# Shaping a minibinder against a PadR family regulator

This site asks a binder to cover nonpolar patches while also satisfying exposed backbone groups and charged side chains, all of which lose water as the surfaces meet. The target is a transcription regulator PadR N-terminal domain-containing protein, and the binder is a helical miniprotein of 82 residues. Every structure and binding effect described here is computed rather than measured.

Target sequence: MEDKLLRKLFLGFIQIHILHHAKEHPIFGAWMLEELREHGYTISPGTLYPILHSMENDGLLNKEDRNVAGKIRKYYTATEKGQDVLVEARKKAYELFKEIKD

Starting binder: SKEFFAELILQLVKDVENGEITLDEFKLYLSELFDDGETADFDEKDLKEVYEEVIKNVDPNLKEIIKIIAEEFKKKIEELNQ

Each candidate is built on the best design so far, and substitutions always refer to the binder.

## G37Q+E38F

In a binder loop, G37 grazes target F28, R73 and Y75, while E38 rests on target A30, near the like charge of target E34. The complex bearing G37Q+E38F is likely looser than the starting one.

Q37 lies against target F28 and F38 against A30, but two hydrogen bonds disappear: binder D36 to target Y49, and binder T39 to target R73. Those losses may outweigh any relief of charge repulsion.

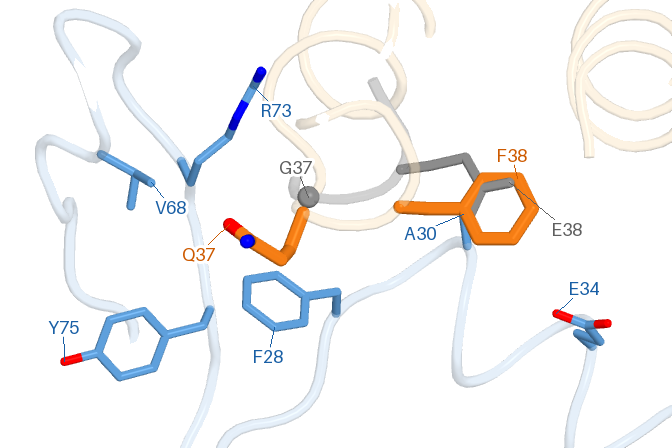
G37Q+E38F near target F28, A30, E34 and R73, with old side chains gray, new ones orange and target residues blue. Dashes in these pictures mark polar contacts in a single prediction; the text counts only contacts that most of the models share.

## L8I+L33I

Binder L8, on helix 1, touches target A30, L33 and P45; the binder's own L33, on helix 2, touches target Y49. As a result of L8I+L33I, predicted affinity decreases sharply.

Both isoleucines keep those partners, yet binder F34 and T39 lose their hydrogen bonds to target R73. Branching next to the backbone may shift the helices enough to disturb them.

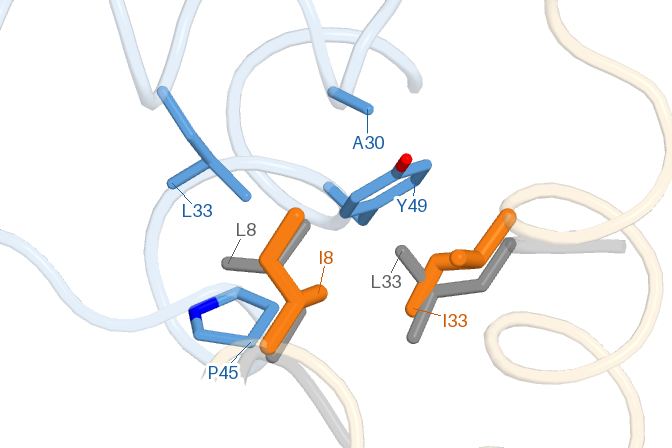
L8I+L33I with target A30, L33, P45 and Y49.

## L12F+G37K

Binder L12 sits on target P45 from helix 1, and G37 makes its glancing loop contacts. The complex with the L12F+G37K variant is predicted to be much less tight than the starting one.

No reliable binding geometry emerges, so contacts cannot explain the result. Crowding by the ring, or a lysine near the target's positive R73, are only possibilities.

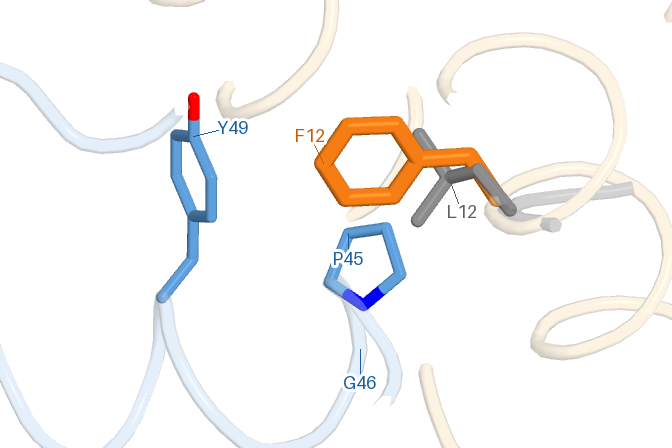
L12F with target P45, G46 and Y49.

## L8M+E32L

Binder L8 covers the patch around target P45, while E32, on helix 2, leans on target Y49 and hydrogen bonds to H53. Predicted affinity after L8M+E32L is greatly reduced.

The binder cannot be placed with confidence. Leucine is unable to make the glutamate's hydrogen bond, a plausible cost, though the methionine may contribute too.

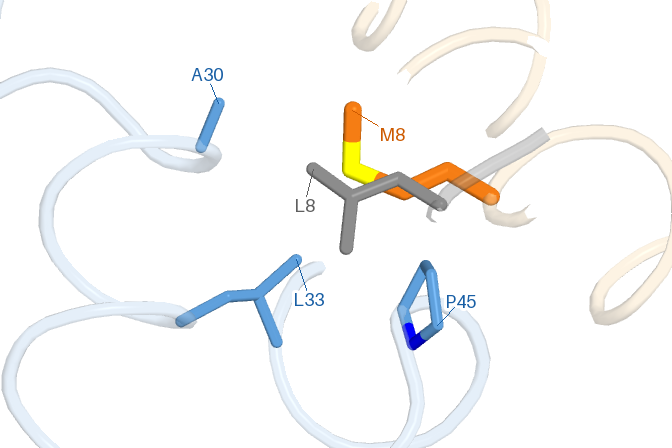
L8M with target A30, L33 and P45.

## I21K+K76I

Binder I21, in a loop, touches target G46; K76, on helix 4, has no steady partner on the target. The I21K+K76I variant is predicted to be a stronger binder than the start and becomes the best design so far.

K21 still lies against target G46 and now hydrogen bonds to its backbone, while I76 brushes target K71. Binder L33 gains target P45 as Q11 leaves it, and binder D15 gives up its bond to G46. Lysine may suit this spot by combining a nonpolar stem with a donor tip, but its effect is not isolated.

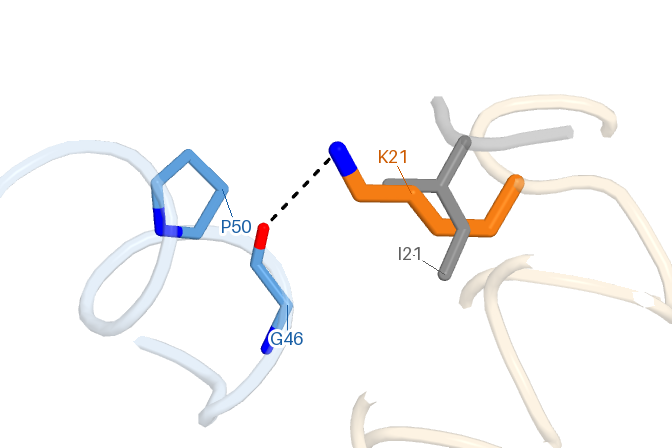
I21K with target G46 and P50.

## L33Y+D36R+I76V

Binder L33 now touches target P45 and Y49, and I76 skims target K71. Binder D36, on helix 2, rests on target F28 and hydrogen bonds to the backbone of target G29 and A30, to Y49 and, through its own backbone, to R73. The complex bearing L33Y+D36R+I76V is likely far looser than with the best design so far.

Its geometry is uncertain. A long cation probably cannot replace a short hydrogen bond acceptor, although the other substitutions may share the blame.

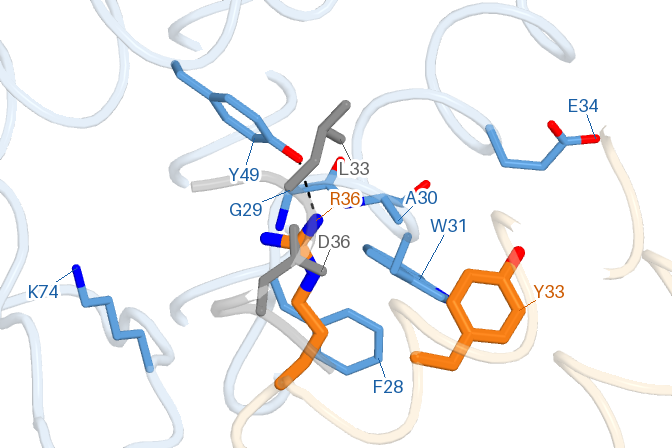
D36R and L33Y with target F28, G29, A30 and Y49.

## F34W+D36M

On helix 2, the backbone of binder F34 hydrogen bonds to target R73, close to the polar network of binder D36. As a result of F34W+D36M, computed affinity falls steeply.

There is no trustworthy arrangement to inspect. Methionine lacks the carboxylate oxygens, which suggests lost hydrogen bonding, and tryptophan's bulk could add strain.

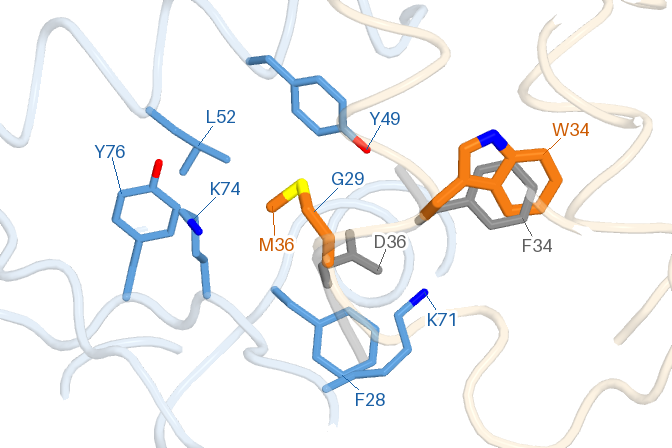
F34W+D36M with target F28, G29, Y49 and K74.

## E7Y+L33M

Binder E7, on helix 1, forms a salt bridge with target R37, and binder L33 spans target P45 and Y49. The complex with the E7Y+L33M variant is expected to be about as tight as with the best design so far, so the pair is not kept.

Y7 lies against target R37, M33 keeps both of leucine's partners, and binder L12 loses target P45. Aromatic contact with the arginine may offset the lost salt bridge, and flexible methionine seems an adequate stand-in for leucine.

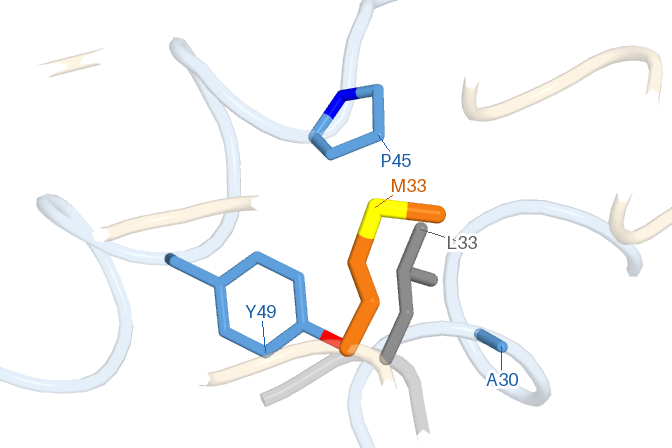
L33M with target A30, P45 and Y49.

## F4N+T39D

Binder F4, on helix 1, covers target L33, E34 and R37, and the binder's loop residue T39 hydrogen bonds to target R73. After F4N+T39D, modelled affinity is much reduced.

N4 only grazes target E34, while D39 forms a salt bridge with target K71. Binder D36 settles against target G29 and Y49, but binder E7 loses target R37, L8 loses A30, and binder L33 loses P45. Weakened seating of helix 1 may cost more than the new charge pair returns.

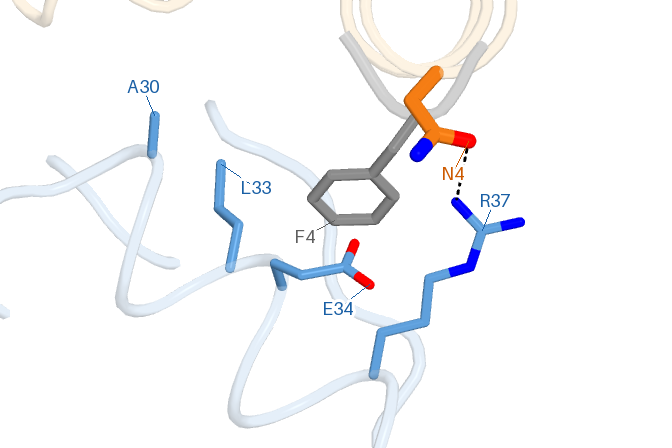
F4N with target A30, L33, E34 and R37.

## F4K+K21H+D36W

Binder F4 lies beside target R37, K21 bonds to target G46, and D36 holds the target backbone at G29 and A30. The F4K+K21H+D36W variant is predicted to be a far weaker binder than the best design so far.

Its placement is unresolved, leaving the cause open. Tryptophan is unlikely to reproduce aspartate's bonds, and K4 could repel target R37.

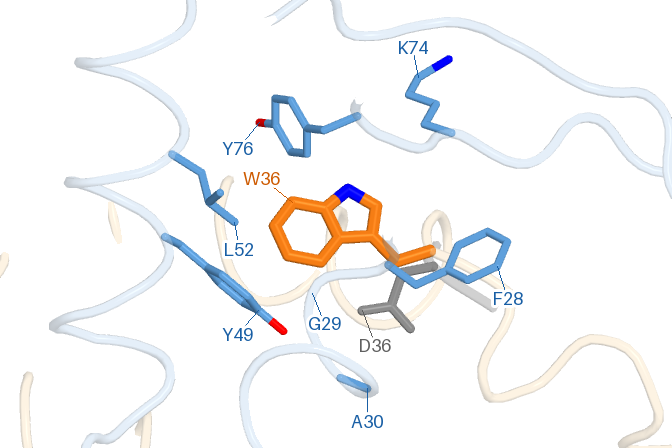
D36W with target F28, G29, A30 and Y49.

## K21I+D35V

Binder K21, bonded to target G46, reverts to isoleucine; D35, on helix 2, shares a backbone-to-backbone hydrogen bond with target K74. The complex bearing K21I+D35V is likely much looser than with the best design so far.

V35 keeps that bond and adds contact with K74. I21 touches target G46 without bonding to it, binder Q11 and D15 recover their starting contacts, and binder L33 leaves target P45. These shifts hardly explain so large a drop. Losing the lysine's bond may matter, as may trading an acid near target K74 for valine, a poor helix former.

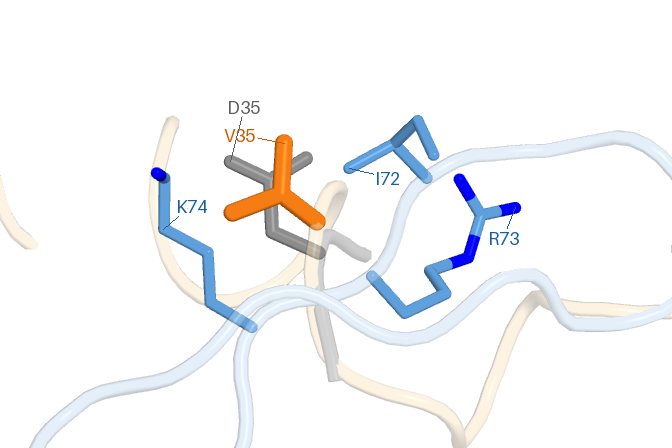
D35V with target I72, R73 and K74.

## A40E+N61E

Both positions lie in binder loops: A40 touches target V68, and N61 makes no lasting target contact. As a result of A40E+N61E, predicted affinity increases, and both substitutions are carried forward.

E40 forms a salt bridge with target R73, which also bonds to the backbone of binder G37. Binder D36 gains contact with target Y49, although binder L8 loses target A30 and binder L33 loses P45 and Y49. The charge pair is the likeliest benefit; E61 finds no partner, but a longer-range effect remains possible.

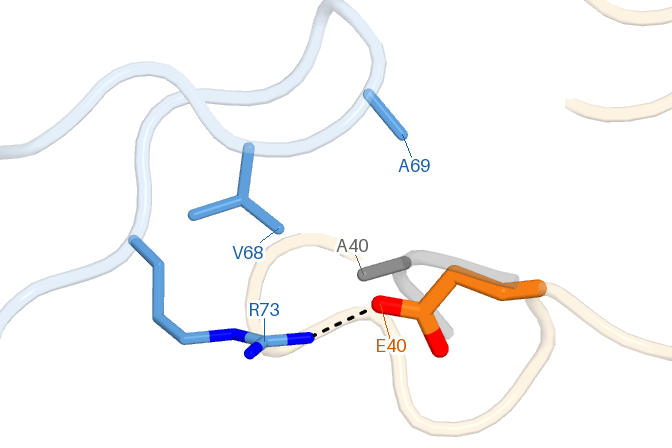
A40E with target V68, A69 and R73.

## Q11M+E38V+T39G

Binder Q11, on helix 1, now touches target S44. In the binder loop, E38 rests on target F28 and A30 near E34, and T39 hydrogen bonds to target K71. The complex with the Q11M+E38V+T39G variant is predicted to be tighter, making it the best design so far.

M11 stretches across target T42, I43 and S44, and V38 keeps target A30 without the unfavorable charge. G39 has no steady contact and binder G37 loses its bond to target R73, but binder L33 regains target P45 and Y49. Broader packing and reduced repulsion could both contribute.

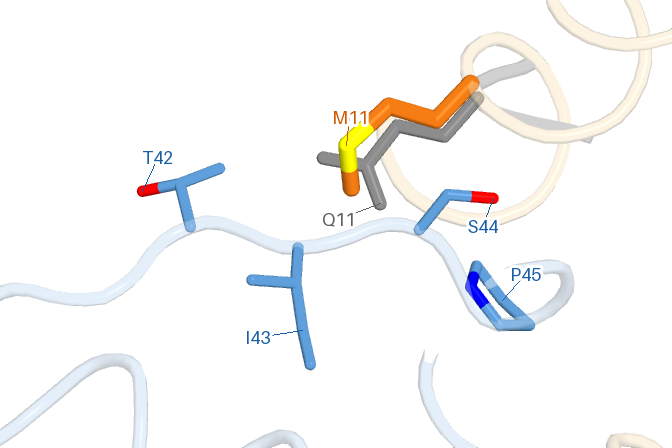
Q11M with target T42, I43, S44 and P45.

## F4V+L8E

Binder F4 still covers target L33, E34 and R37, and binder L8 touches target L33 and P45. Computed affinity after F4V+L8E is essentially unchanged, and the pair is not adopted.

V4 retains only target R37 and E8 only P45. Binder Y29 gains target H53, while binder E40 loses its salt bridge. The contacts do not explain this tolerance, but it suggests that neither large hydrophobe is indispensable in this background.

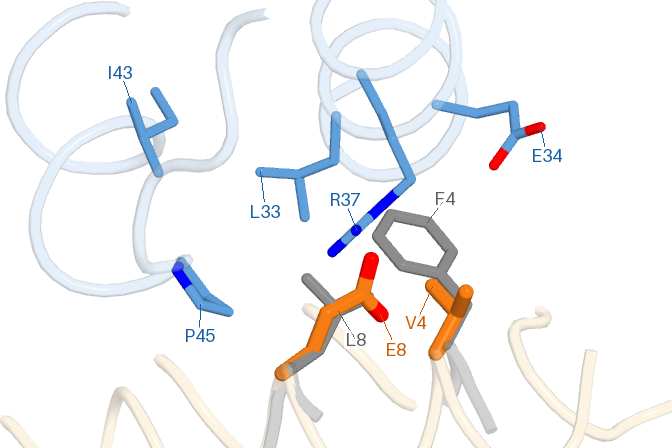
F4V+L8E with target L33, E34, R37 and P45.

## Y29Q+D35Y

On helix 2, binder Y29 lies across target G46, Y49 and P50, and the backbone of binder D35 now bonds to target R73. The Y29Q+D35Y variant is expected to be a much weaker binder than the best design so far.

Q29 scarcely reaches the ring's former partners, and Y35 rests on target K71 with no bond to R73. Among smaller shifts, binder M11 trades target I43 for P45. Lost aromatic coverage is a reasonable explanation, though removing D35 may also hurt.

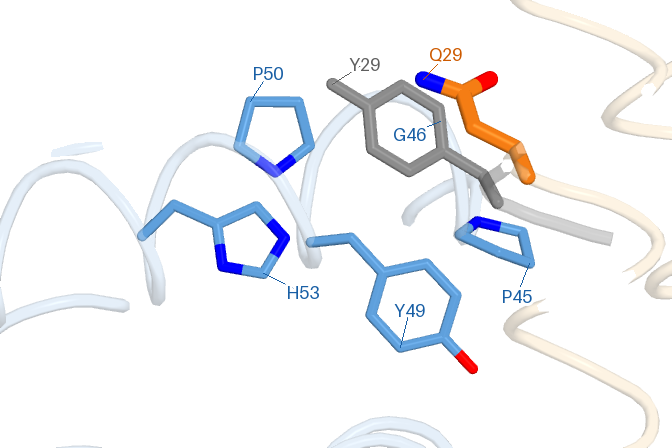
Y29Q with target G46, Y49, P50 and H53.

## L33F+D36N

Binder L33 sits on target P45 and Y49, beside the hydrogen bonds from binder D36 to target G29, A30, Y49 and R73. The complex bearing L33F+D36N is likely far looser than with the best design so far.

No dependable structure results. Asparagine is close to aspartate in size, hinting that the charge and paired acceptor oxygens matter, but crowding by F33 could equally be responsible.

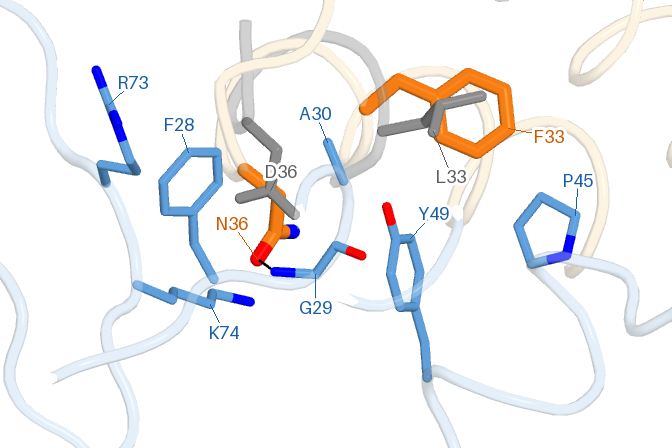
L33F+D36N with target G29, A30, P45 and Y49.

## The resulting design

The best design overall carries Q11M+I21K+E38V+T39G+A40E+N61E+K76I. It is predicted to bind far better than the start, with a confidently modelled interface.

Final binder: SKEFFAELILMLVKDVENGEKTLDEFKLYLSELFDDGVGEDFDEKDLKEVYEEVIKNVDPELKEIIKIIAEEFKKIIEELNQ

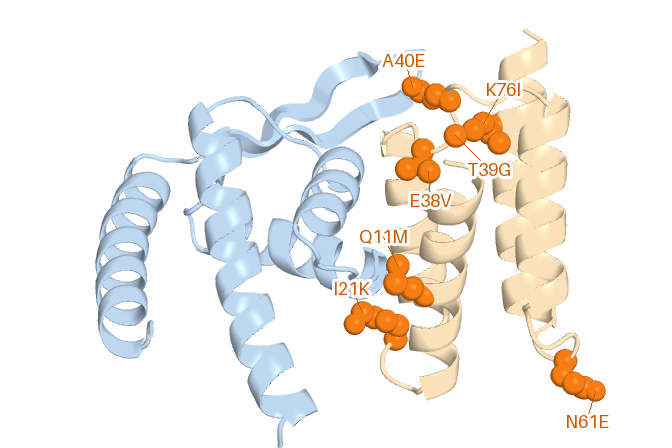
The final complex, with the target pale blue, the binder pale orange and side chains that differ from the start as orange spheres.

## What this target wants from a binder

The predictions favor a short carboxylate at binder position 36, facing the backbone of target G29 and A30 and the side chain of Y49. Nearby, they favor an aromatic at 29 and leucine or methionine at 33 over the target surface from P45 to P50, with binder E32 reaching target H53 and K74 and aspartate retained at 35.

Around this center, the favored design places methionine at 11 along target T42 to S44, lysine at 21 against target G46, and a small nonpolar residue at 38 on target A30. Binder D15 bonds to target S44, and binder E7, E40 and E79 pair with target R37, R73 and K71, respectively. Binder positions 4, 7 and 8 accept some substitutions, depending on context.

The predictions argue against replacing binder D36, Y29, E32 or D35, and against an aromatic or beta-branched side chain at binder position 33. Each warning rests on combined substitutions, so none is proved alone. The most consistent concerns D36: every candidate that replaces it loses a well-defined predicted complex.